# Fitting an antibody to UspA

Let's begin with a tyrosine. It sat on a strand of our target, UspA from Clostridiaceae, with an antibody's light-chain loops gathered around it, while heavy-chain loops reached over a nearby charged helix.

Here is the target: MKKDKNIMVCVTQQKTCERLIKKGKELKDKIDGELHVVHVAREDENFLGNSKQADAIEYLYGISKSVGADMTVLRSNDVCAAITKFATENGVGHIVLGEPPKGCQQESIVDLLKESMKDVNFYLVS

And here is the starting antibody Fv: VH: QVQLVQSGAEVKKPGASVKVSCKASGYTSTNHASNWVRQAPGQGLEWMGEILRKNDQTYYDEKFQGRVTMTRDTSISTAYMELSRLRSDDTAVYYCARIGNTFSLSFAYWGQGTTVTVSS VL: DIQMTQSPSFLSASVGDRVTITCRASQSQHNLFAWYQQKPEKAPKRLIYKTDNLDSGVPSRFSGSGSGTEFTLTISSLQPEDFATYYCQQPYIDYSTFGQGTKLEIK

The predicted pose of the binder on its target:
Amino acid sequence: MKKDKNIMVCVTQQKTCERLIKKGKELKDKIDGELHVVHVAREDENFLGNSKQADAIEYLYGISKSVGADMTVLRSNDVCAAITKFATENGVGHIVLGEPPKGCQQESIVDLLKESMKDVNFYLVS
Amino acid sequence: QVQLVQSGAEVKKPGASVKVSCKASGYTSTNHASNWVRQAPGQGLEWMGEILRKNDQTYYDEKFQGRVTMTRDTSISTAYMELSRLRSDDTAVYYCARIGNTFSLSFAYWGQGTTVTVSS
Amino acid sequence: DIQMTQSPSFLSASVGDRVTITCRASQSQHNLFAWYQQKPEKAPKRLIYKTDNLDSGVPSRFSGSGSGTEFTLTISSLQPEDFATYYCQQPYIDYSTFGQGTKLEIK
């Protein structure tokens, strides 16, 4: 039976996103739900040519396994749509995200996701 | 259905410790974290911390870090909150609370409260 | 840490009035706002969870709304039994904060 109980952690290609995965684990220990770690890579992004980004993804994959999470890399130029689709298909009711950088441009990805998924709980981690 | 029953009122002197118990009955598989909230006379609600059922992980509000210890005994379905080095401004009603079966982190279930009075 | 500012601190109204209580967070963290009613010498009772979901057994005259940093509790037609203090809460993964409360007096 599909329930909106699962947890998604949205990460970028930075090892510092370990803090987001750990926060997702804390939430998993508090409620029932499977933990998913998701990165959306743009279709024009050359991840094979950037060893720093490849190292970060490999690091985050290891962290994800250590906390019992599945890690998925999606390729899409529409980050909001990709996250929304994954969340719907996997019964996600909780999304953990990093805070947008200060001075960020208008209409952050967080605002778009909140509009797209009004019944999902969002957790911003600084 | 879940019921939370707390230990009785306590009168303590400054510098002492108090340990409040909270026994849960009517358990379901969704009873995960025990939270503690206090309320000084005429004041609002103040979250103190929580202990998770799955792994005894604790989270304490910074105001109480170093003075509060939360534990549990699963064999008798009881959570405990101990506050040490009591001061007169620790006089309050202490509540245990738990999240419910919803996908919310807010507290669906509350104990009846335990009055702790700290006076010389 | 996120601070919660609840207004007004005191409210006096007549039976049948529409009453609105506002809670403002210092930052927009999530949509998990909850509202509690507390009568004298009783434990709090949750009214609303996740901003606008009515808890079981709560009369339909209570409703919640809000987004971003501002959240409201509305009582559409005040009843004598609604005399109480009301608290908002913003729960988070590893901490929680409460507003300072609104004491509602019935004329």

That tyrosine was Tyr123. Numbering runs sequentially along each chain, and I'll mark antibody residues as heavy-chain or light-chain; the partners they touched all belong to the target. Every structure and binding effect here is a computed estimate that experiments would have to confirm.

## Round 1: light-chain Tyr92Met

We start with light-chain Tyr92Met. The tyrosine lay against target Tyr123 and hydrogen-bonded to the Leu124 backbone, while its own backbone bonded to Lys30. Checked in silico, the mutation looked like a large downgrade. No reliable pose emerged, perhaps because flexible methionine could not replace a broad, rigid ring.

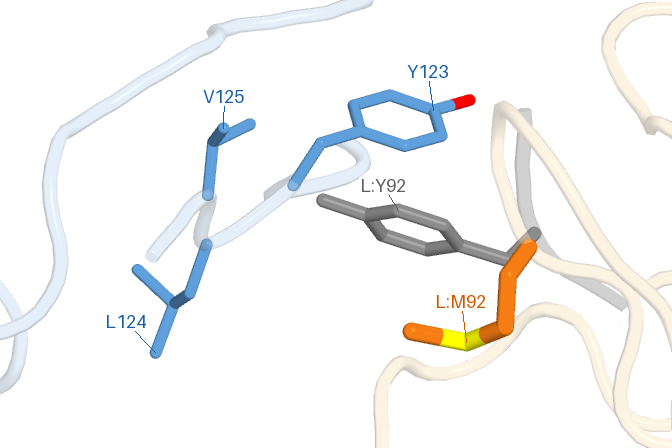
Light-chain Tyr92Met near target Tyr123, Leu124 and Val125, with the old side chain gray, the new orange and the target's residues blue. In every panel, a dashed line is a polar contact in that particular model; the description keeps to bonds found in a majority of the models.

## Round 2: light-chain Ile93Asp

Next door, light-chain Ile93Asp replaced a side chain nestled among target Lys23, Glu26, Leu27 and Tyr123. Predicted association was strongly disfavored relative to the running best. The complex had no dependable arrangement; presumably, burying a negative charge beside Leu27 and Glu26 was costly.

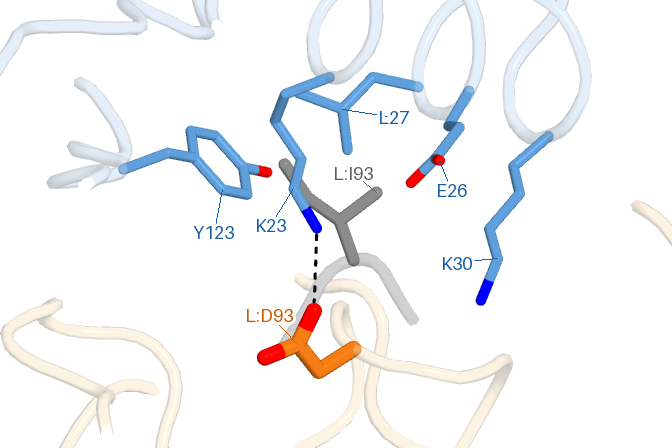
Light-chain Ile93Asp among target Lys23, Glu26, Leu27 and Tyr123.

## Round 3: heavy-chain Leu52Ile, light-chain Tyr92Ala

Heavy-chain Leu52Ile reshaped a contact with target Asp29 and Lys30, and light-chain Tyr92Ala removed the ring beside Tyr123. The computed effect on binding was strongly negative, and the pose was uncertain. Given round 1, I suspect the missing ring, but either mutation could have contributed.

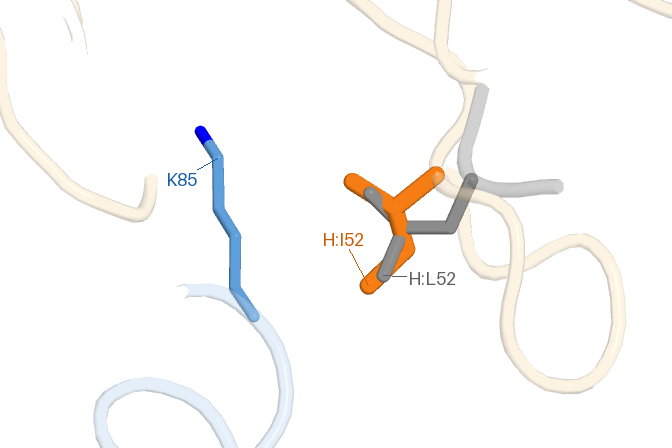
Heavy-chain Leu52Ile near target Lys85, with the old binder overlaid on the new pose.

## Round 4: heavy-chain Phe103Tyr, light-chain Tyr92Trp

Now, a pair of aromatic swaps. Heavy-chain Phe103Tyr altered a ring resting on target Lys5, and light-chain Tyr92Trp enlarged the one against Tyr123. In silico, this looked like a wash, so the starting design stayed.

Heavy-chain Tyr103 left Lys5 but kept its backbone bond to Asn121, and the heavy-chain Thr102 backbone gained one to His94. The tryptophan lost the Leu124 bond yet still touched Tyr123, suggesting that another large ring could serve there.

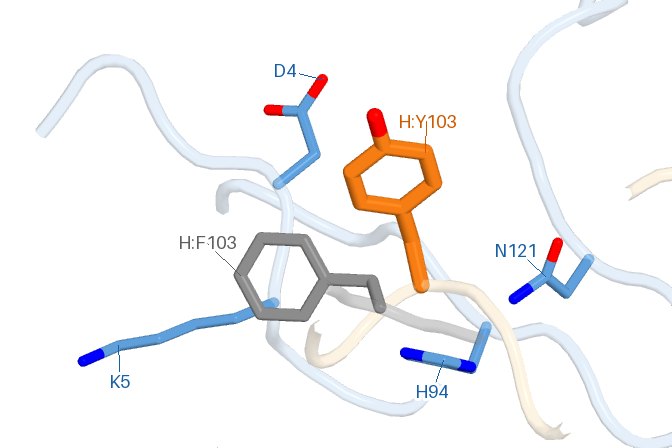
Heavy-chain Phe103Tyr near target Lys5, His94 and Asn121.

## Round 5: light-chain Leu32His

Light-chain Leu32His changed a residue leaning on target Asn121 and Tyr123. Modelled association was heavily disfavored compared with the running best. Without a trustworthy pose, I can only infer that histidine's rigid ring fitted this space poorly.

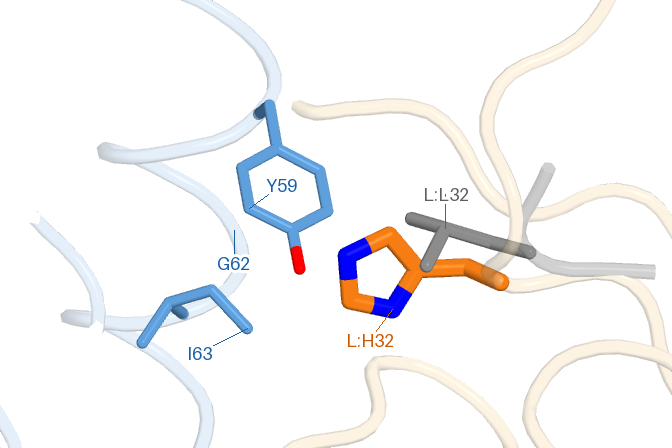
Light-chain Leu32His near target Tyr59, Gly62 and Ile63, with the old binder overlaid on the new pose.

## Round 6: light-chain Asp94Glu

Light-chain Asp94Glu lengthened an acid that formed a salt bridge with target Lys23, close to the similarly charged Glu26. The predicted effect on binding was sharply negative, with no settled pose. The added methylene may have upset the balance between attraction and repulsion.

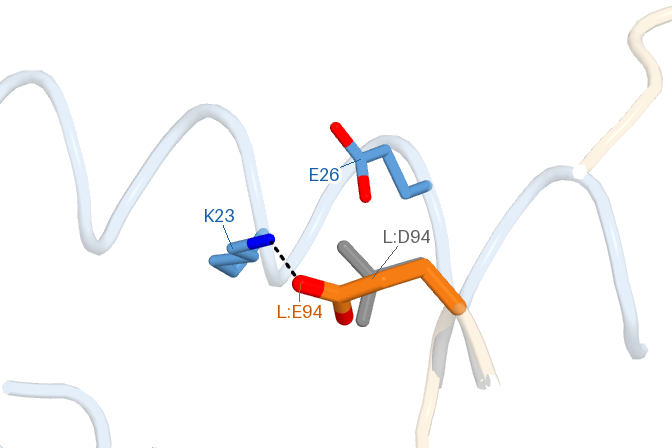
Light-chain Asp94Glu beside target Lys23 and Glu26.

## Round 7: heavy-chain Phe103Tyr, light-chain Gln29Lys

Heavy-chain Phe103Tyr, at the Lys5 contact, returned with light-chain Gln29Lys. That glutamine hydrogen-bonded to target Glu99 and paired backbones with Leu124. In silico, this looked like an upgrade, and both mutations entered the running best.

The lysine kept the backbone pairing, formed a salt bridge with Glu99 and hydrogen-bonded to Ser126. Heavy-chain Tyr103 now touched Lys3, while heavy-chain Thr102 gained contacts with Asp32 and His94. Matching charges offer a plausible explanation, though neither mutation was tested alone.

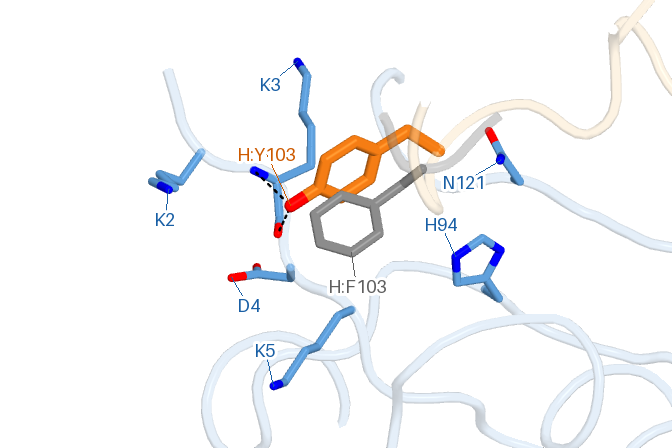
Heavy-chain Phe103Tyr near target Lys3, Lys5, His94 and Asn121.

## Round 8: heavy-chain Ile99Trp, light-chain Tyr92Val

Heavy-chain Ile99Trp enlarged a residue that only grazed target Lys30 and Ile31, while light-chain Tyr92Val shrank Tyr123's neighbor. Computed association was strongly disfavored against the running best, leaving no credible pose. Crowding, loss of the ring, or both could have been responsible.

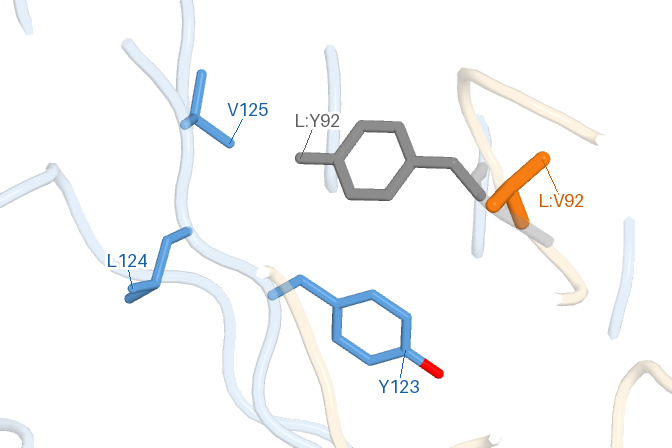
Light-chain Tyr92Val near target Tyr123, Leu124 and Val125.

## Round 9: heavy-chain Arg53Pro and Thr102Asp

Heavy-chain Arg53Pro replaced a residue without lasting target contact. Heavy-chain Thr102Asp replaced one that touched Ile31 and Asp32 and bonded through its backbone to His94. The predicted effect on binding was negative.

The proline just brushed Asp29, and the aspartate lost the threonine's contacts. Repulsion from Asp32 was one possible cause, and a loop constrained by proline another.

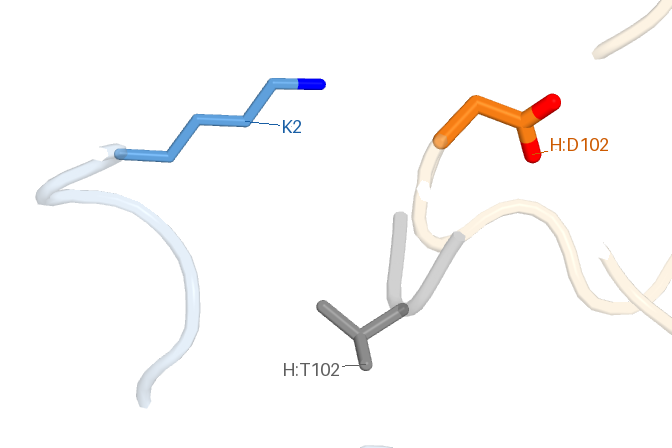
Heavy-chain Thr102Asp near target Lys2, with the old binder overlaid on the new pose.

## Round 10: heavy-chain Thr102Asn, light-chain Asp94Thr

Heavy-chain Thr102Asn revisited that threonine beside Ile31 and Asp32, and light-chain Asp94Thr replaced the acid paired with Lys23. In silico, the combination looked like a downgrade.

The asparagine kept the old contacts and added a bond to the Asp32 backbone. Light-chain Thr94 rested on Glu26 without the salt bridge, which makes that loss my suspect, although an unproven one.

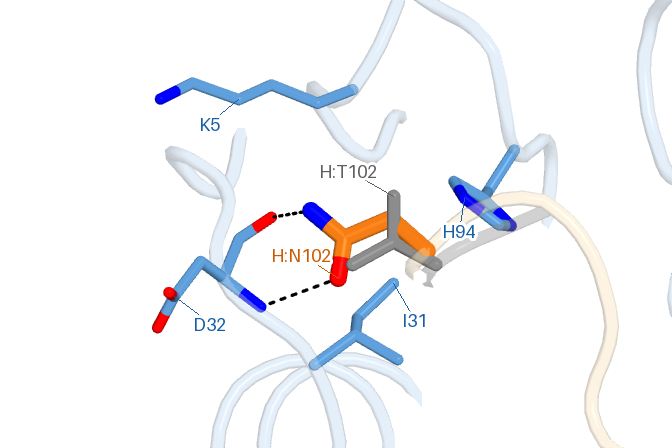
Heavy-chain Thr102Asn near target Ile31, Asp32 and His94.

## Round 11: light-chain Lys29Val

Light-chain Lys29Val exchanged the lysine that reached target Glu99 and Ser126. Predicted association was far less favorable than for the running best, and the pose was unresolved. Valine probably lacked both the reach and the polarity for those partners.

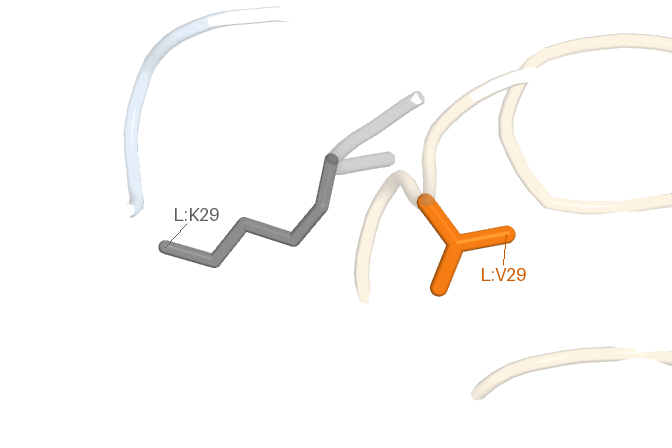
Light-chain Lys29Val, with the old binder overlaid on the new pose and no target residue close enough to draw.

## Round 12: heavy-chain Glu50Trp, light-chain Ile93Tyr

Heavy-chain Glu50Trp replaced the salt-bridge partner of target Lys30, and light-chain Ile93Tyr changed the residue between the helix and Tyr123. The computed effect on binding was severely negative. No convincing complex formed, perhaps because of the lost charge or the added bulk.

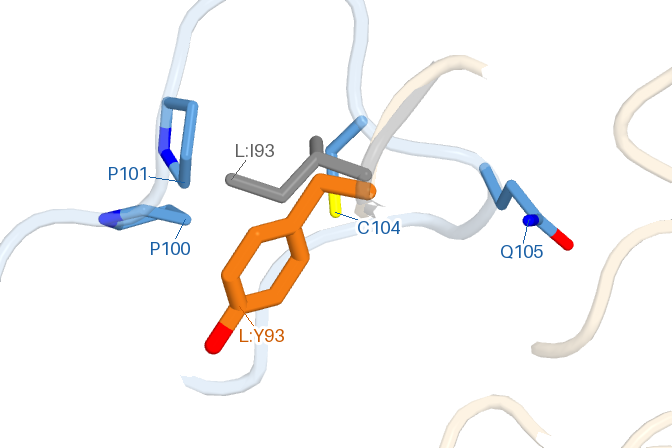
Light-chain Ile93Tyr near target Pro100, Pro101, Cys104 and Gln105, with the old binder overlaid on the new pose.

## Round 13: light-chain Leu32Asn

Light-chain Leu32Asn put an amide where leucine touched target Asn121 and Tyr123. Checked in silico, it looked like an upgrade and joined the running best.

The asparagine hydrogen-bonded to Asn121. Nearby, light-chain His30 settled against Tyr123, and light-chain Asn31 bonded to the Val120 and Phe122 backbones. In exchange, light-chain Lys50 lost a bond to Asn121, and light-chain Tyr92 its backbone bond to Lys30. Unlike histidine, asparagine probably supplied polarity in roughly leucine's shape.

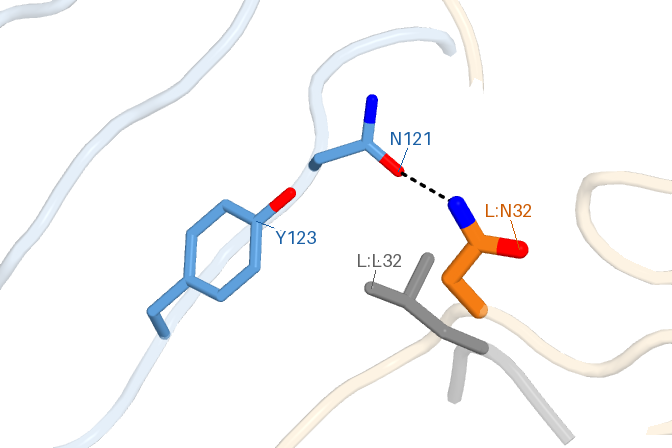
Light-chain Leu32Asn beside target Asn121 and Tyr123.

## Round 14: heavy-chain Thr102Asn, light-chain His30Thr

Heavy-chain Thr102Asn came back, this time with light-chain His30Thr. The old threonine now contacted target Lys5, Ile31 and His94; the histidine touched Tyr123 and bonded to the Phe122 backbone. Predicted association was favored over the running best, so both were carried forward.

Yet heavy-chain Asn102 held no persistent contact, and light-chain Thr30 simply kept the histidine's partners. The contacts did not explain this gain.

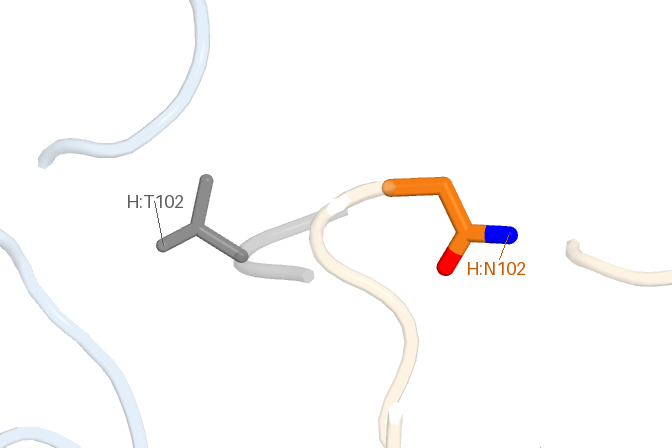
Heavy-chain Thr102Asn, with the old binder overlaid on the new pose and no target residue close enough to draw.

## Round 15: heavy-chain Tyr59Phe

Heavy-chain Tyr59Phe took the hydroxyl from a residue that both touched and hydrogen-bonded to target Glu26. The modelled effect on binding was neutral, and the running best stood. The ring contact survived without the bond, suggesting that the hydroxyl had added little.

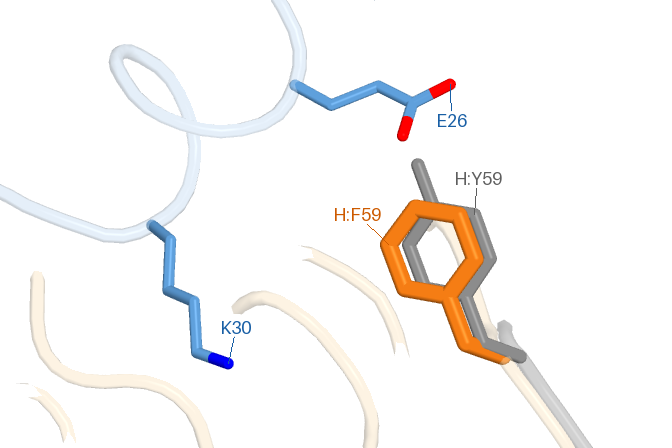
Heavy-chain Tyr59Phe beside target Glu26 and Lys30.

## Round 16: light-chain Lys29Phe and Tyr92Phe

Light-chain Lys29Phe replaced the partner of target Glu99 and Ser126, and light-chain Tyr92Phe removed the hydroxyl bonded to the Leu124 backbone. In silico, this looked like a major downgrade.

Light-chain Phe29 lay against Leu124 and kept its backbone pairing, and light-chain Phe92 still touched Tyr123. But the side-chain bonds were gone, as was packing elsewhere on Asp29 and Asn121. The polar losses probably mattered, though I can't divide the blame.

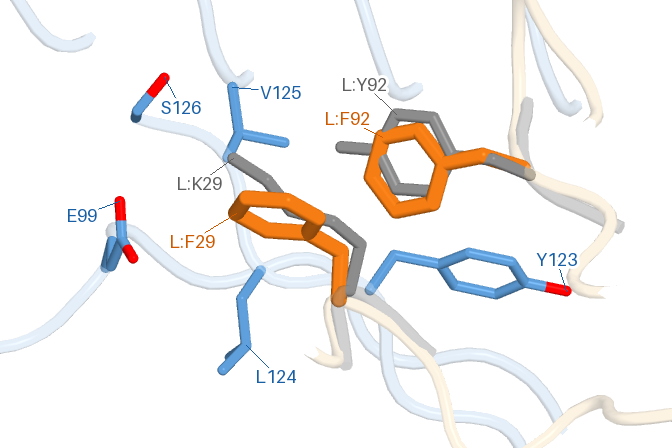
Light-chain Lys29Phe and Tyr92Phe near target Glu99, Tyr123, Leu124 and Ser126.

## The mutations carried forward

The overall best came from round 14. It carried heavy-chain Thr102Asn and Phe103Tyr with light-chain Gln29Lys, His30Thr and Leu32Asn. Its predicted binding was far better than the starting design's, with a confidently modelled interface.

Here is its sequence: VH: QVQLVQSGAEVKKPGASVKVSCKASGYTSTNHASNWVRQAPGQGLEWMGEILRKNDQTYYDEKFQGRVTMTRDTSISTAYMELSRLRSDDTAVYYCARIGNNYSLSFAYWGQGTTVTVSS VL: DIQMTQSPSFLSASVGDRVTITCRASQSKTNNFAWYQQKPEKAPKRLIYKTDNLDSGVPSRFSGSGSGTEFTLTISSLQPEDFATYYCQQPYIDYSTFGQGTKLEIK

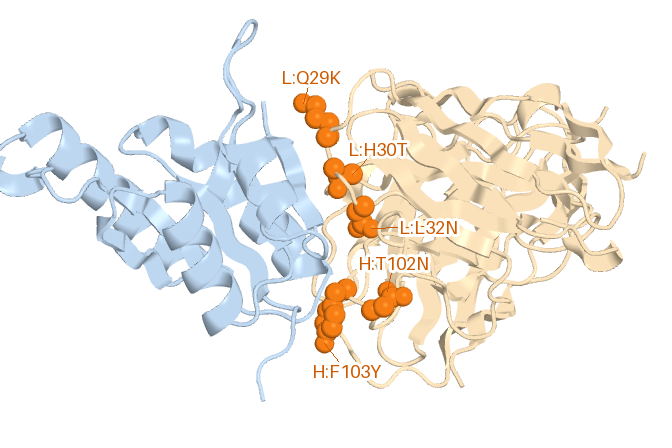
The final complex, with the target pale blue, the binder pale orange and side chains that differ from the start as orange spheres.

## What this target wants

So what should you take home? Along the target's Tyr123 strand, the predictions favored polar side chains that fit: light-chain Lys29 reaching Glu99 and Ser126, light-chain Thr30 and Asn31 bonding to the target backbone, and light-chain Asn32 meeting Asn121. They also favored a large aromatic at light-chain 92 and a compact hydrophobe, isoleucine, at light-chain 93.

Along the helix, the favored designs kept their charge pairs, light-chain Asp94 with Lys23 and heavy-chain Glu50 with Lys30, plus packing from heavy-chain Leu52 and Leu105, though those heavy-chain residues were never varied alone. Heavy-chain 59 accepted tyrosine or phenylalanine.

The predictions argued against non-aromatic residues at light-chain 92, an acid at light-chain 93, histidine at light-chain 32 and hydrophobes at light-chain 29. And at light-chain 94, even keeping the charge was not enough: they preferred aspartate's shorter reach.